The target is a DUF951 domain-containing protein from Bacillota.

Target sequence: MDVRPGDLLLMKKPHPCGCSTFLVLRVGMDFKIRCTGCGHEVMLPRRKCEKNIRKITHASVEKQPHS

Starting nanobody, numbered sequentially along the chain: EVQLVESGGGLVQAGGSLRLFCAASGFTVSGYIMAWLRQAPGKRREWVALIGKSGWTSYAKSVKDRFTISRDNAKNTVSLQMNSLKPEDTAIYFCAKLDDNQYDLYFSWGQGTQVTVSS

Here is the predicted structure of the unmutated complex.
Amino acid sequence: MDVRPGDLLLMKKPHPCGCSTFLVLRVGMDFKIRCTGCGHEVMLPRRKCEKNIRKITHASVEKQPHS
Amino acid sequence: EVQLVESGGGLVQAGGSLRLFCAASGFTVSGYIMAWLRQAPGKRREWVALIGKSGWTSYAKSVKDRFTISRDNAKNTVSLQMNSLKPEDTAIYFCAKLDDNQYDLYFSWGQGTQVTVSS
């Protein structure tokens, strides 16, 4: 999976605050991601993070799907 | 109906400042991740500033420390303060709302406002 800094992720498991949407801050062997509901930053191993992704929107966006 | 209306664009000299405004209707801005996107000539549209539900902010490297996103929940508006402008900041700027449905995670954006930075 091609995850890049600036991507927004909808995750299968929510953050403890209840929010499922995360901003990718840094990529590598571990990902640093920020919960968009509370702003808390977490580090996860790349493979664990990638398996938990339901949907992704890249920082460079194309057309609006519904507008 | 959801609407996003951008304003405040214009022509400005390099090193100058400009403040963009976004009036939102049909939803409450504090309930969503809001963004400013920009599209420069020949480039893809990309977010440059984000503001989250709790008020946290994040910026693209190219604008960090020069741009500030803010939100006025009482007026249901989002703003972008742009300082130390460079010619490469020339773009159409869009106010955007991050949304999802059961299939997609996506931005919805308005008509845009042109910012032109002359050297």

All structures and binding effects here are computational predictions that experiments would still have to confirm.

## Mutant 1: L98→Q

The first parent is the starting nanobody, whose CDR3 residue L98 rests against target L8. Swapping it for glutamine is predicted to be severely damaging, and no reliable complex emerges. Glutamine is close to leucine in size, so the likely problem is a polar amide placed against a hydrophobic side chain.

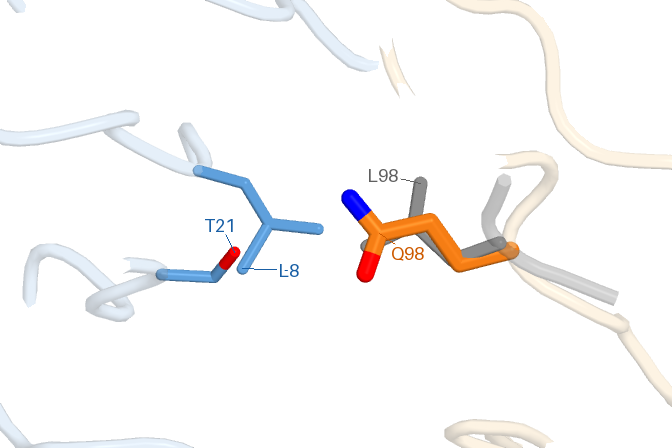
L98→Q near target L8 and T21, with the old side chain gray, the new one orange and target residues blue. Dashes in these pictures mark polar contacts in a single prediction; only those that persist from model to model count as bonds in the text.

## Mutant 2: S54→G/S58→A/Q102→R

These positions all lie at the fringe of the interface. In CDR2, S54 grazes target G37, C38 and G39, and S58 grazes target L23 and R34. In CDR3, Q102 just reaches target K55.

The combination is predicted to be tolerated, without a gain, so the parent stays. Binder G54 and A58 remain peripheral, while the R102 backbone hydrogen-bonds to target R54. Nearby, binder D100 gains a hydrogen bond to target T21 and binder N101 loses its bond to target K55. Gains and losses may cancel, especially as the two arginines bring like charges together.

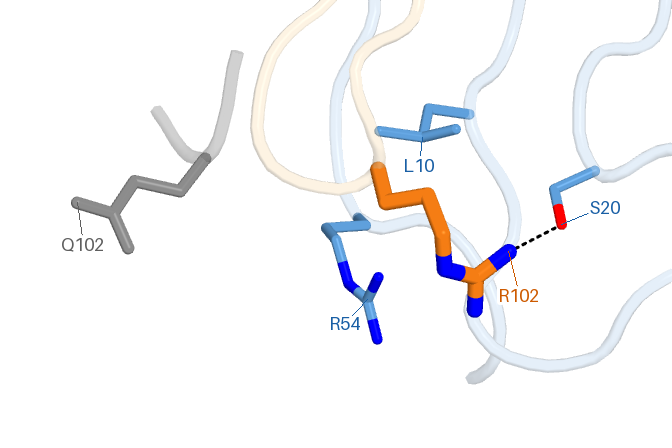
Q102→R near target L10, S20 and R54, with the old binder laid onto the new pose.

## Mutant 3: L105→A

L105 in CDR3 lies across target L8, L9, K55, I56 and T57, and its backbone hydrogen-bonds to that threonine. Cut back to alanine, it comes out level in the prediction, and the swap is not kept.

A105 retains the backbone bond and the contact with target L8. Binder N101 loses its bond to target K55, but binder D104 forms a salt bridge with that lysine, and binder D100 bonds to target T21. The loop seems able to compensate for the missing bulk.

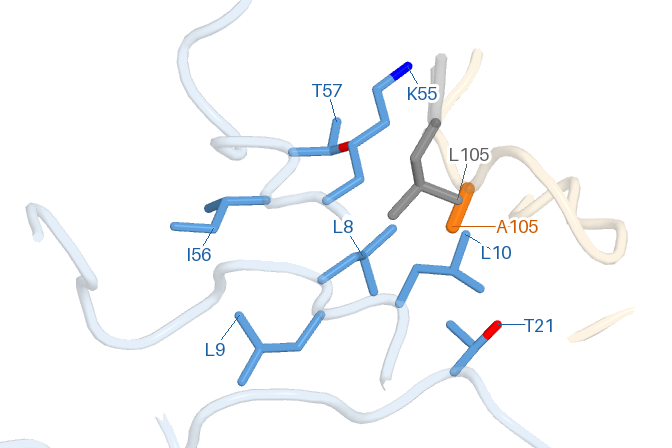
L105→A among target L8, L9, L10, T21, K55, I56 and T57.

## Mutant 4: I33→Q/N101→K/L105→Y

I33 in CDR1 contacts target T36. In CDR3, the N101 backbone bonds to target K55, and L105 covers the target strands around L8 and T57. Together, the swaps are predicted to destabilize the complex greatly, leaving no trustworthy model. Polarity, charge and bulk all change at once, so this mutant alone cannot assign the blame.

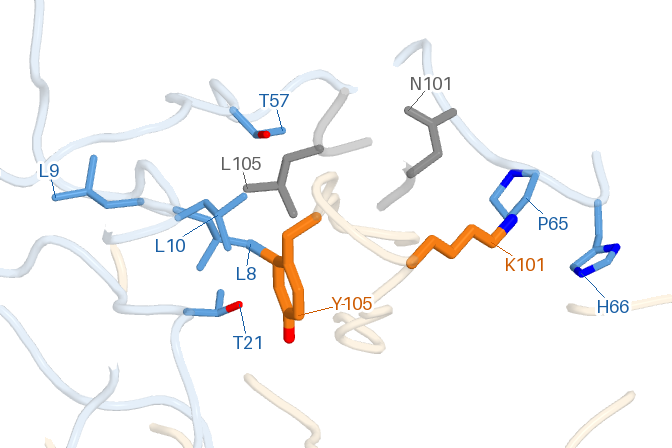
L105→Y and N101→K, with target residues including L8, L10, T21 and T57.

## Mutant 5: W56→E

W56 in CDR2 lies against target R34, T36 and G39 and hydrogen-bonds to the T36 backbone. With glutamate here, the mutant falls far behind in the prediction and cannot be placed with confidence. An acid might seem a good partner for target R34, but it offers neither the indole's broad surface nor its hydrogen-bond donor, which probably matter more.

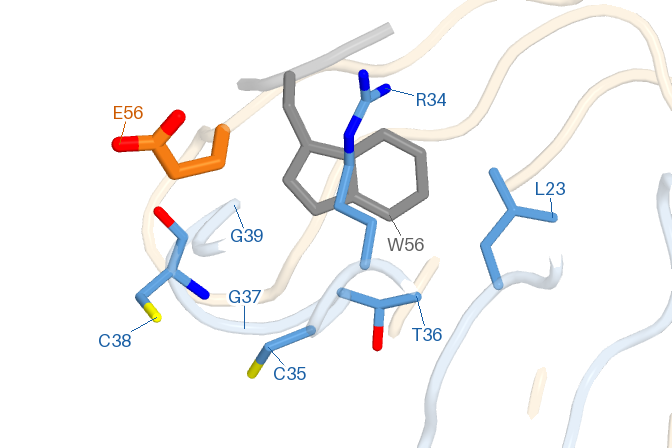
W56→E beside target L23 and the stretch from R34 to G39.

## Mutant 6: L98→K

Lysine now replaces the CDR3 leucine that meets target L8. The mutant underperforms in silico, and its binding geometry is uncertain. Lysine has a hydrocarbon stem, but its charged tip is presumably costly to shield from water beside a leucine.

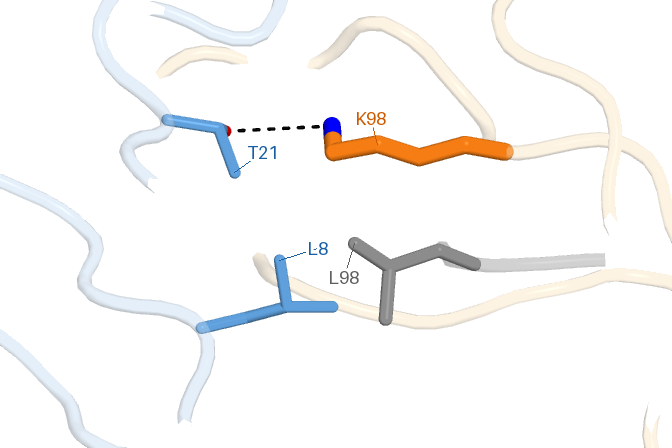
L98→K next to target L8 and T21.

## Mutant 7: L98→N

Asparagine, branched much like leucine, takes over the same contact between binder L98 and target L8. This swap is predicted to be strongly damaging, with no dependable pose to inspect. Taken with glutamine and lysine, it suggests that the position needs hydrophobic character and that a similar shape is not enough.

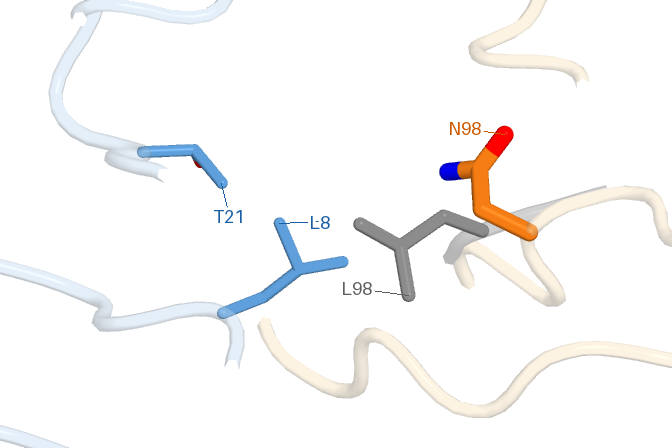
L98→N with target L8 and T21.

## Mutant 8: I33→Q

Here the glutamine swap at binder I33, which contacts target T36, is made alone. It comes out far behind the parent in the prediction and yields no convincing complex. This swap is therefore enough to produce a loss like that of mutant 4, though the other two swaps there are not cleared. A longer, polar side chain probably fits poorly against the threonine.

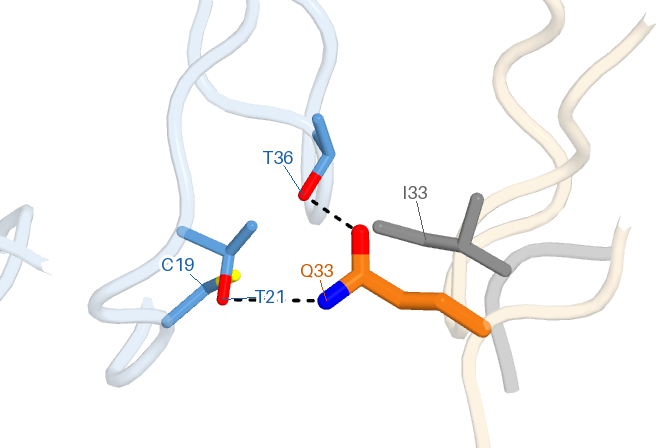
I33→Q near target C19, T21 and T36.

## Mutant 9: F107→M

F107 in CDR3 sits against target L8, T57 and V61. Methionine in its place is predicted to destabilize the complex, and the new contacts cannot be read reliably. Since methionine is also hydrophobic, the site may depend on the flat, rigid surface of the phenyl ring.

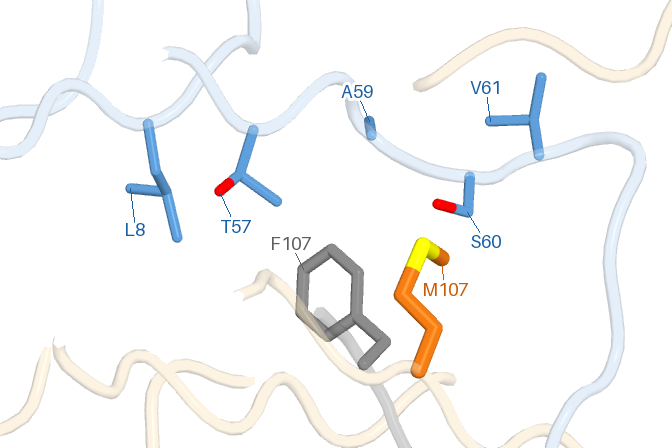
F107→M among target L8, T57, A59, S60 and V61.

## Mutant 10: S58→T/Y103→F/F107→H

Binder S58 brushes target L23 and R34, Y103 in CDR3 brushes target K55, and binder F107 has firmer contacts with target L8, T57 and V61. The triple mutant comes out behind in the prediction, without a well-defined pose. A polar histidine in that largely hydrophobic patch is a plausible cause, but its effect is not separated from the others.

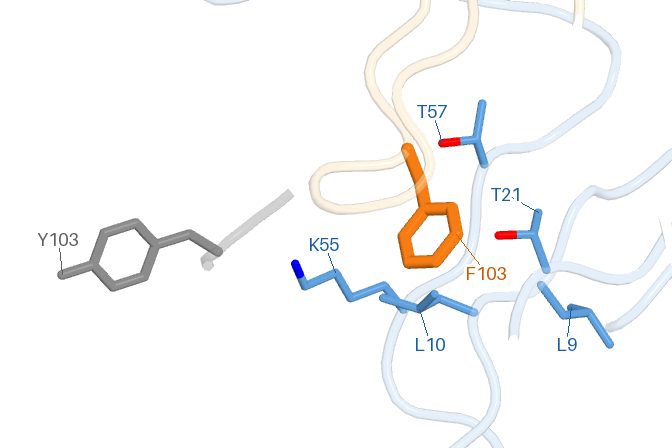
Y103→F near target L9, L10, T21, K55 and T57, with the mutant laid onto the parent's pose.

## Mutant 11: W56→R

Arginine replaces the CDR2 tryptophan that covers target R34, T36 and G39 and bonds to the T36 backbone. The mutant underperforms badly in silico, and no credible arrangement is found. Repulsion from target R34 could contribute, but both charges fare poorly here, so loss of the indole is the simpler explanation.

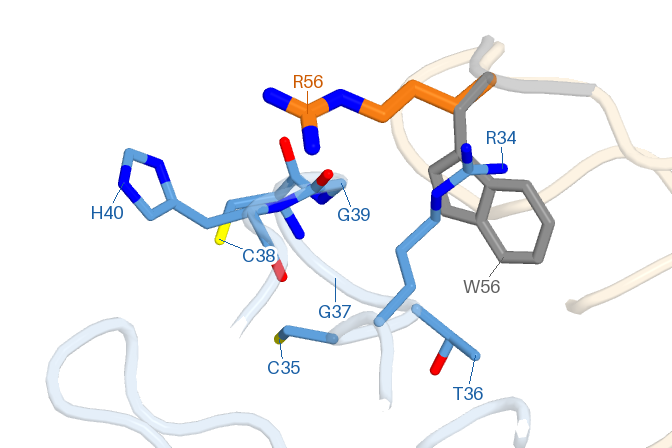
W56→R beside target R34 through H40, with the mutant laid onto the parent's pose.

## Mutant 12: I33→V

Valine shortens binder I33, the CDR1 contact with target T36, by one carbon. The swap is predicted to be advantageous, and this mutant becomes the parent.

V33 still meets target T36, and new polar contacts appear elsewhere. Binder S54 hydrogen-bonds to the target C38 backbone, the binder Q102 backbone bonds to target R54, and binder D104 pairs with target K55. Binder N101 and L105 lose their respective contacts with target K55 and I56. A smaller side chain that stays branched and hydrophobic may let the neighboring loops settle more favorably.

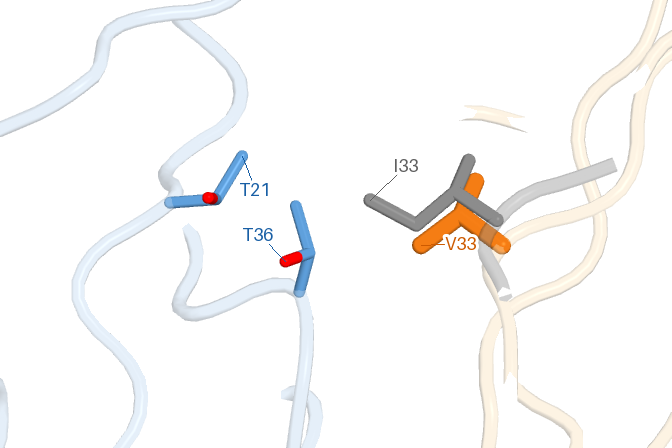
I33→V beside target T21 and T36.

## Mutant 13: Q102→E

In the new parent, Q102 in CDR3 hydrogen-bonds through its backbone to target R54. Making it glutamate is predicted to be damaging. The backbone bond persists, no salt bridge to the arginine appears, and binder S54 gains a bond to the target G37 backbone. These contacts do not explain the loss.

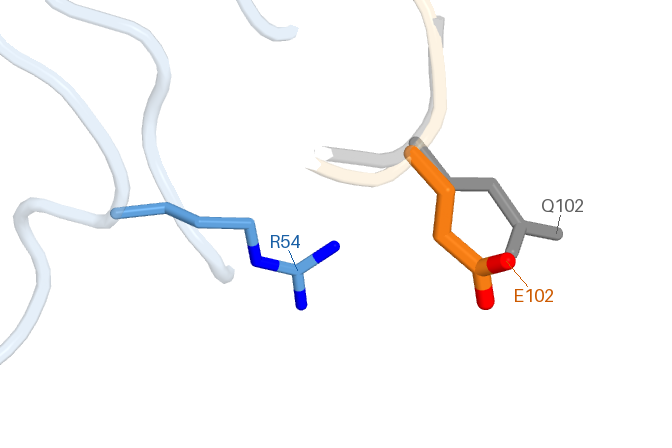
Q102→E next to target R54.

## Mutant 14: L50→R

L50 in CDR2 makes a leucine-to-leucine contact with target L23. Arginine here is predicted to destabilize the complex severely, and the nanobody has no clear placement. A long, charged side chain probably cannot be accommodated on this hydrophobic part of the target strand.

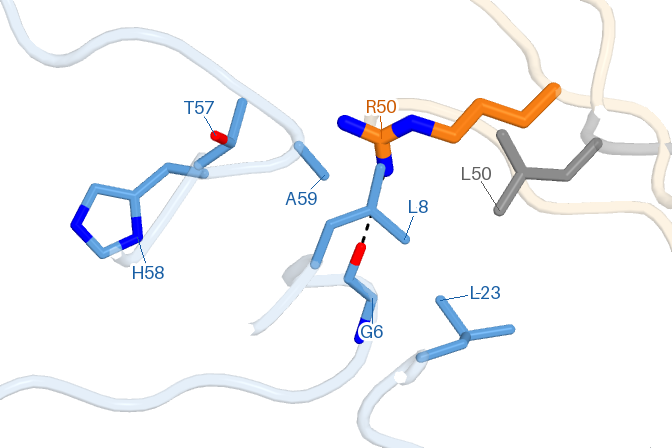
L50→R among target G6, L8, L23, T57, H58 and A59.

## Mutant 15: K53→P

K53 in CDR2 leans on G37 in a target loop. The proline mutant outperforms the parent in silico and is carried forward, along with V33. P53 touches the same glycine, so the contacts offer no explanation. Proline may steady CDR2 in a suitable conformation, or removing the charge may help.

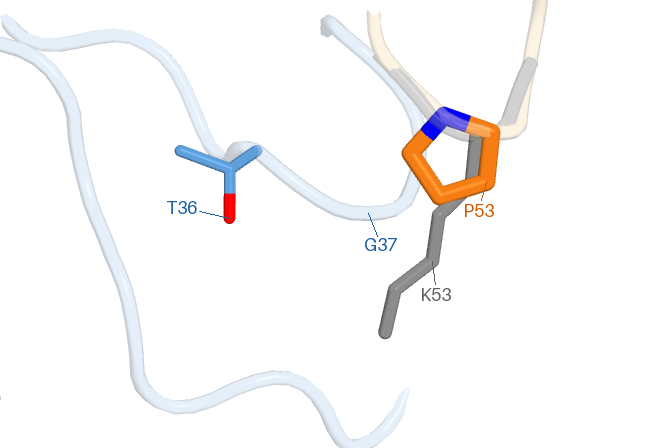
K53→P beside target T36 and G37.

## Mutant 16: S54→D

Next along CDR2, S54 touches target C38 and hydrogen-bonds to its backbone. Aspartate comes out behind in the prediction. D54 keeps the contact but loses the hydrogen bond, while framework W109 picks up a contact with target K63. The serine hydroxyl can donate a hydrogen bond and a carboxylate cannot, which may be why serine suits this loop better.

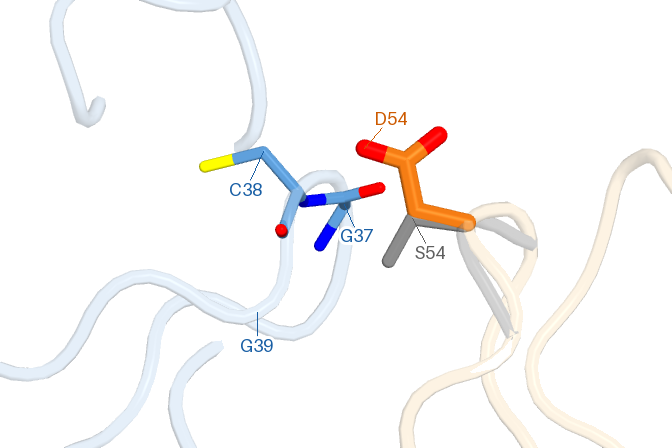
S54→D against target G37, C38 and G39.

## Mutant 17: S58→A/Q102→E/Y103→D

Binder S58 lightly touches target L23 and R34, the binder Q102 backbone bonds to target R54, and binder Y103 skims target L10, R54 and K55. The three swaps are predicted to be tolerated but bring no advance, and the parent is retained.

D103 forms a salt bridge with target R54, while binder E102 loses the backbone bond and A58 stays marginal. One interaction with the arginine may simply have been traded for another.

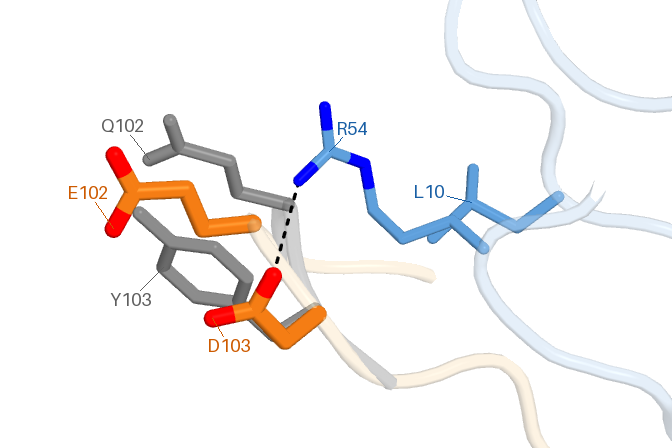
Y103→D and Q102→E near target L10 and R54.

## Mutant 18: Q102→E

Glutamate again replaces binder Q102 alone, whose backbone bonds to target R54, now in the parent carrying P53. This time the mutant draws level in silico, and it is not adopted. The backbone bond survives, as it needs no particular side chain. In neither parent does an acid at this position bring a predicted benefit, despite the nearby arginine.

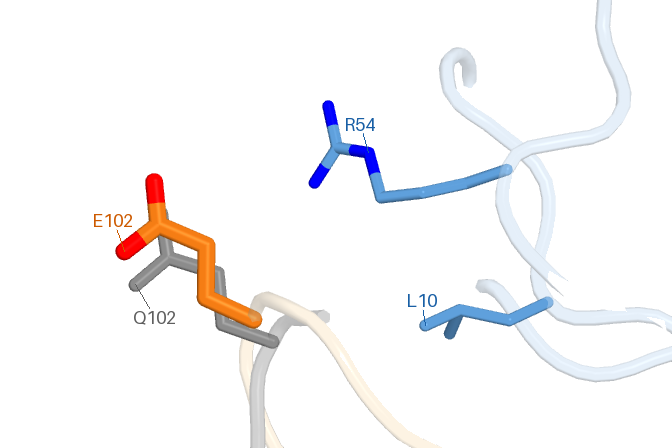
Q102→E with target L10 and R54.

## Mutant 19: S58→A/D100→T/Y103→D

All three binder residues make only glancing contacts: S58 with target L23 and R34, D100 in CDR3 with target T21, and Y103 with target L10, R54 and K55. The combination is predicted to stabilize the complex and is kept.

D103 again forms a salt bridge with target R54. Binder T100 only skims target L10 and T21, and binder A58 remains peripheral. Relative to mutant 17, this one retains Q102 and removes the acid at 100, so the salt bridge may pay off when the loop is less crowded with negative charge. No single swap can be given the credit.

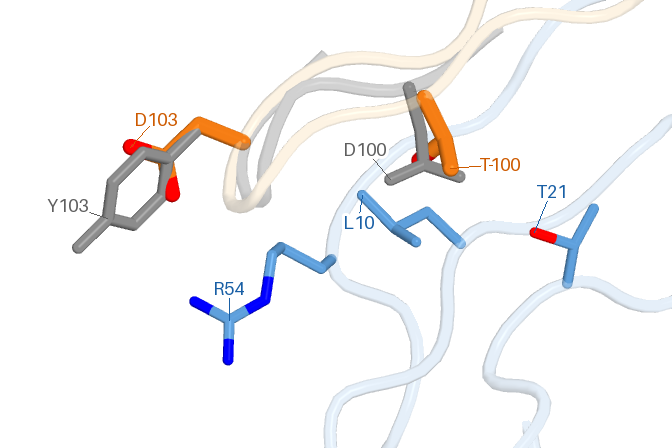
Y103→D and D100→T near target L10, T21 and R54.

## The resulting design

Mutant 19 is the best overall, carrying I33→V/K53→P/S58→A/D100→T/Y103→D. It comes out far ahead of the starting nanobody in the prediction, with moderate confidence in the modelled interface.

Final sequence: EVQLVESGGGLVQAGGSLRLFCAASGFTVSGYVMAWLRQAPGKRREWVALIGPSGWTAYAKSVKDRFTISRDNAKNTVSLQMNSLKPEDTAIYFCAKLDTNQDDLYFSWGQGTQVTVSS

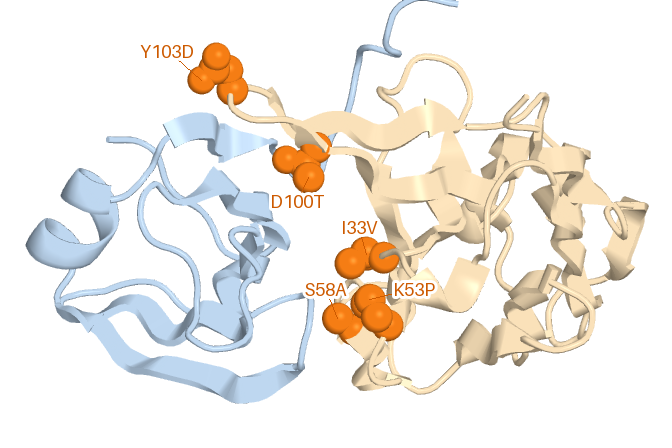
The final complex, with the target pale blue, the binder pale orange and side chains that differ from the start as orange spheres.

## What this target wants

The predictions favor hydrophobic side chains against the target's strands: binder L98 on target L8, binder L50 on target L23, and the binder F107 ring between target L8 and the loop residue V61. Along target R34 to G39, they favor the binder's W56 indole, a compact valine at 33, proline at 53 and a hydrogen-bonding serine at 54.

The framework also contributes in the models, although no swap tests it. Binder R44 forms a salt bridge with target E62, and binder R45 and W47 make backbone hydrogen bonds with target V61 and A59, respectively.

Charge appears to be useful only where it meets a partner. In the best design, binder D103 pairs with target R54, and binder D104 with target K55 and K63, whereas an acid at binder 102 is neutral or harmful and one at 54 is harmful. Binder positions 58 and 105 can accept alanine, even though L105 looks extensively engaged. The predictions argue most clearly against polar or charged replacements at binder 33, 50, 56 and 98, and also against giving up the phenyl ring at 107.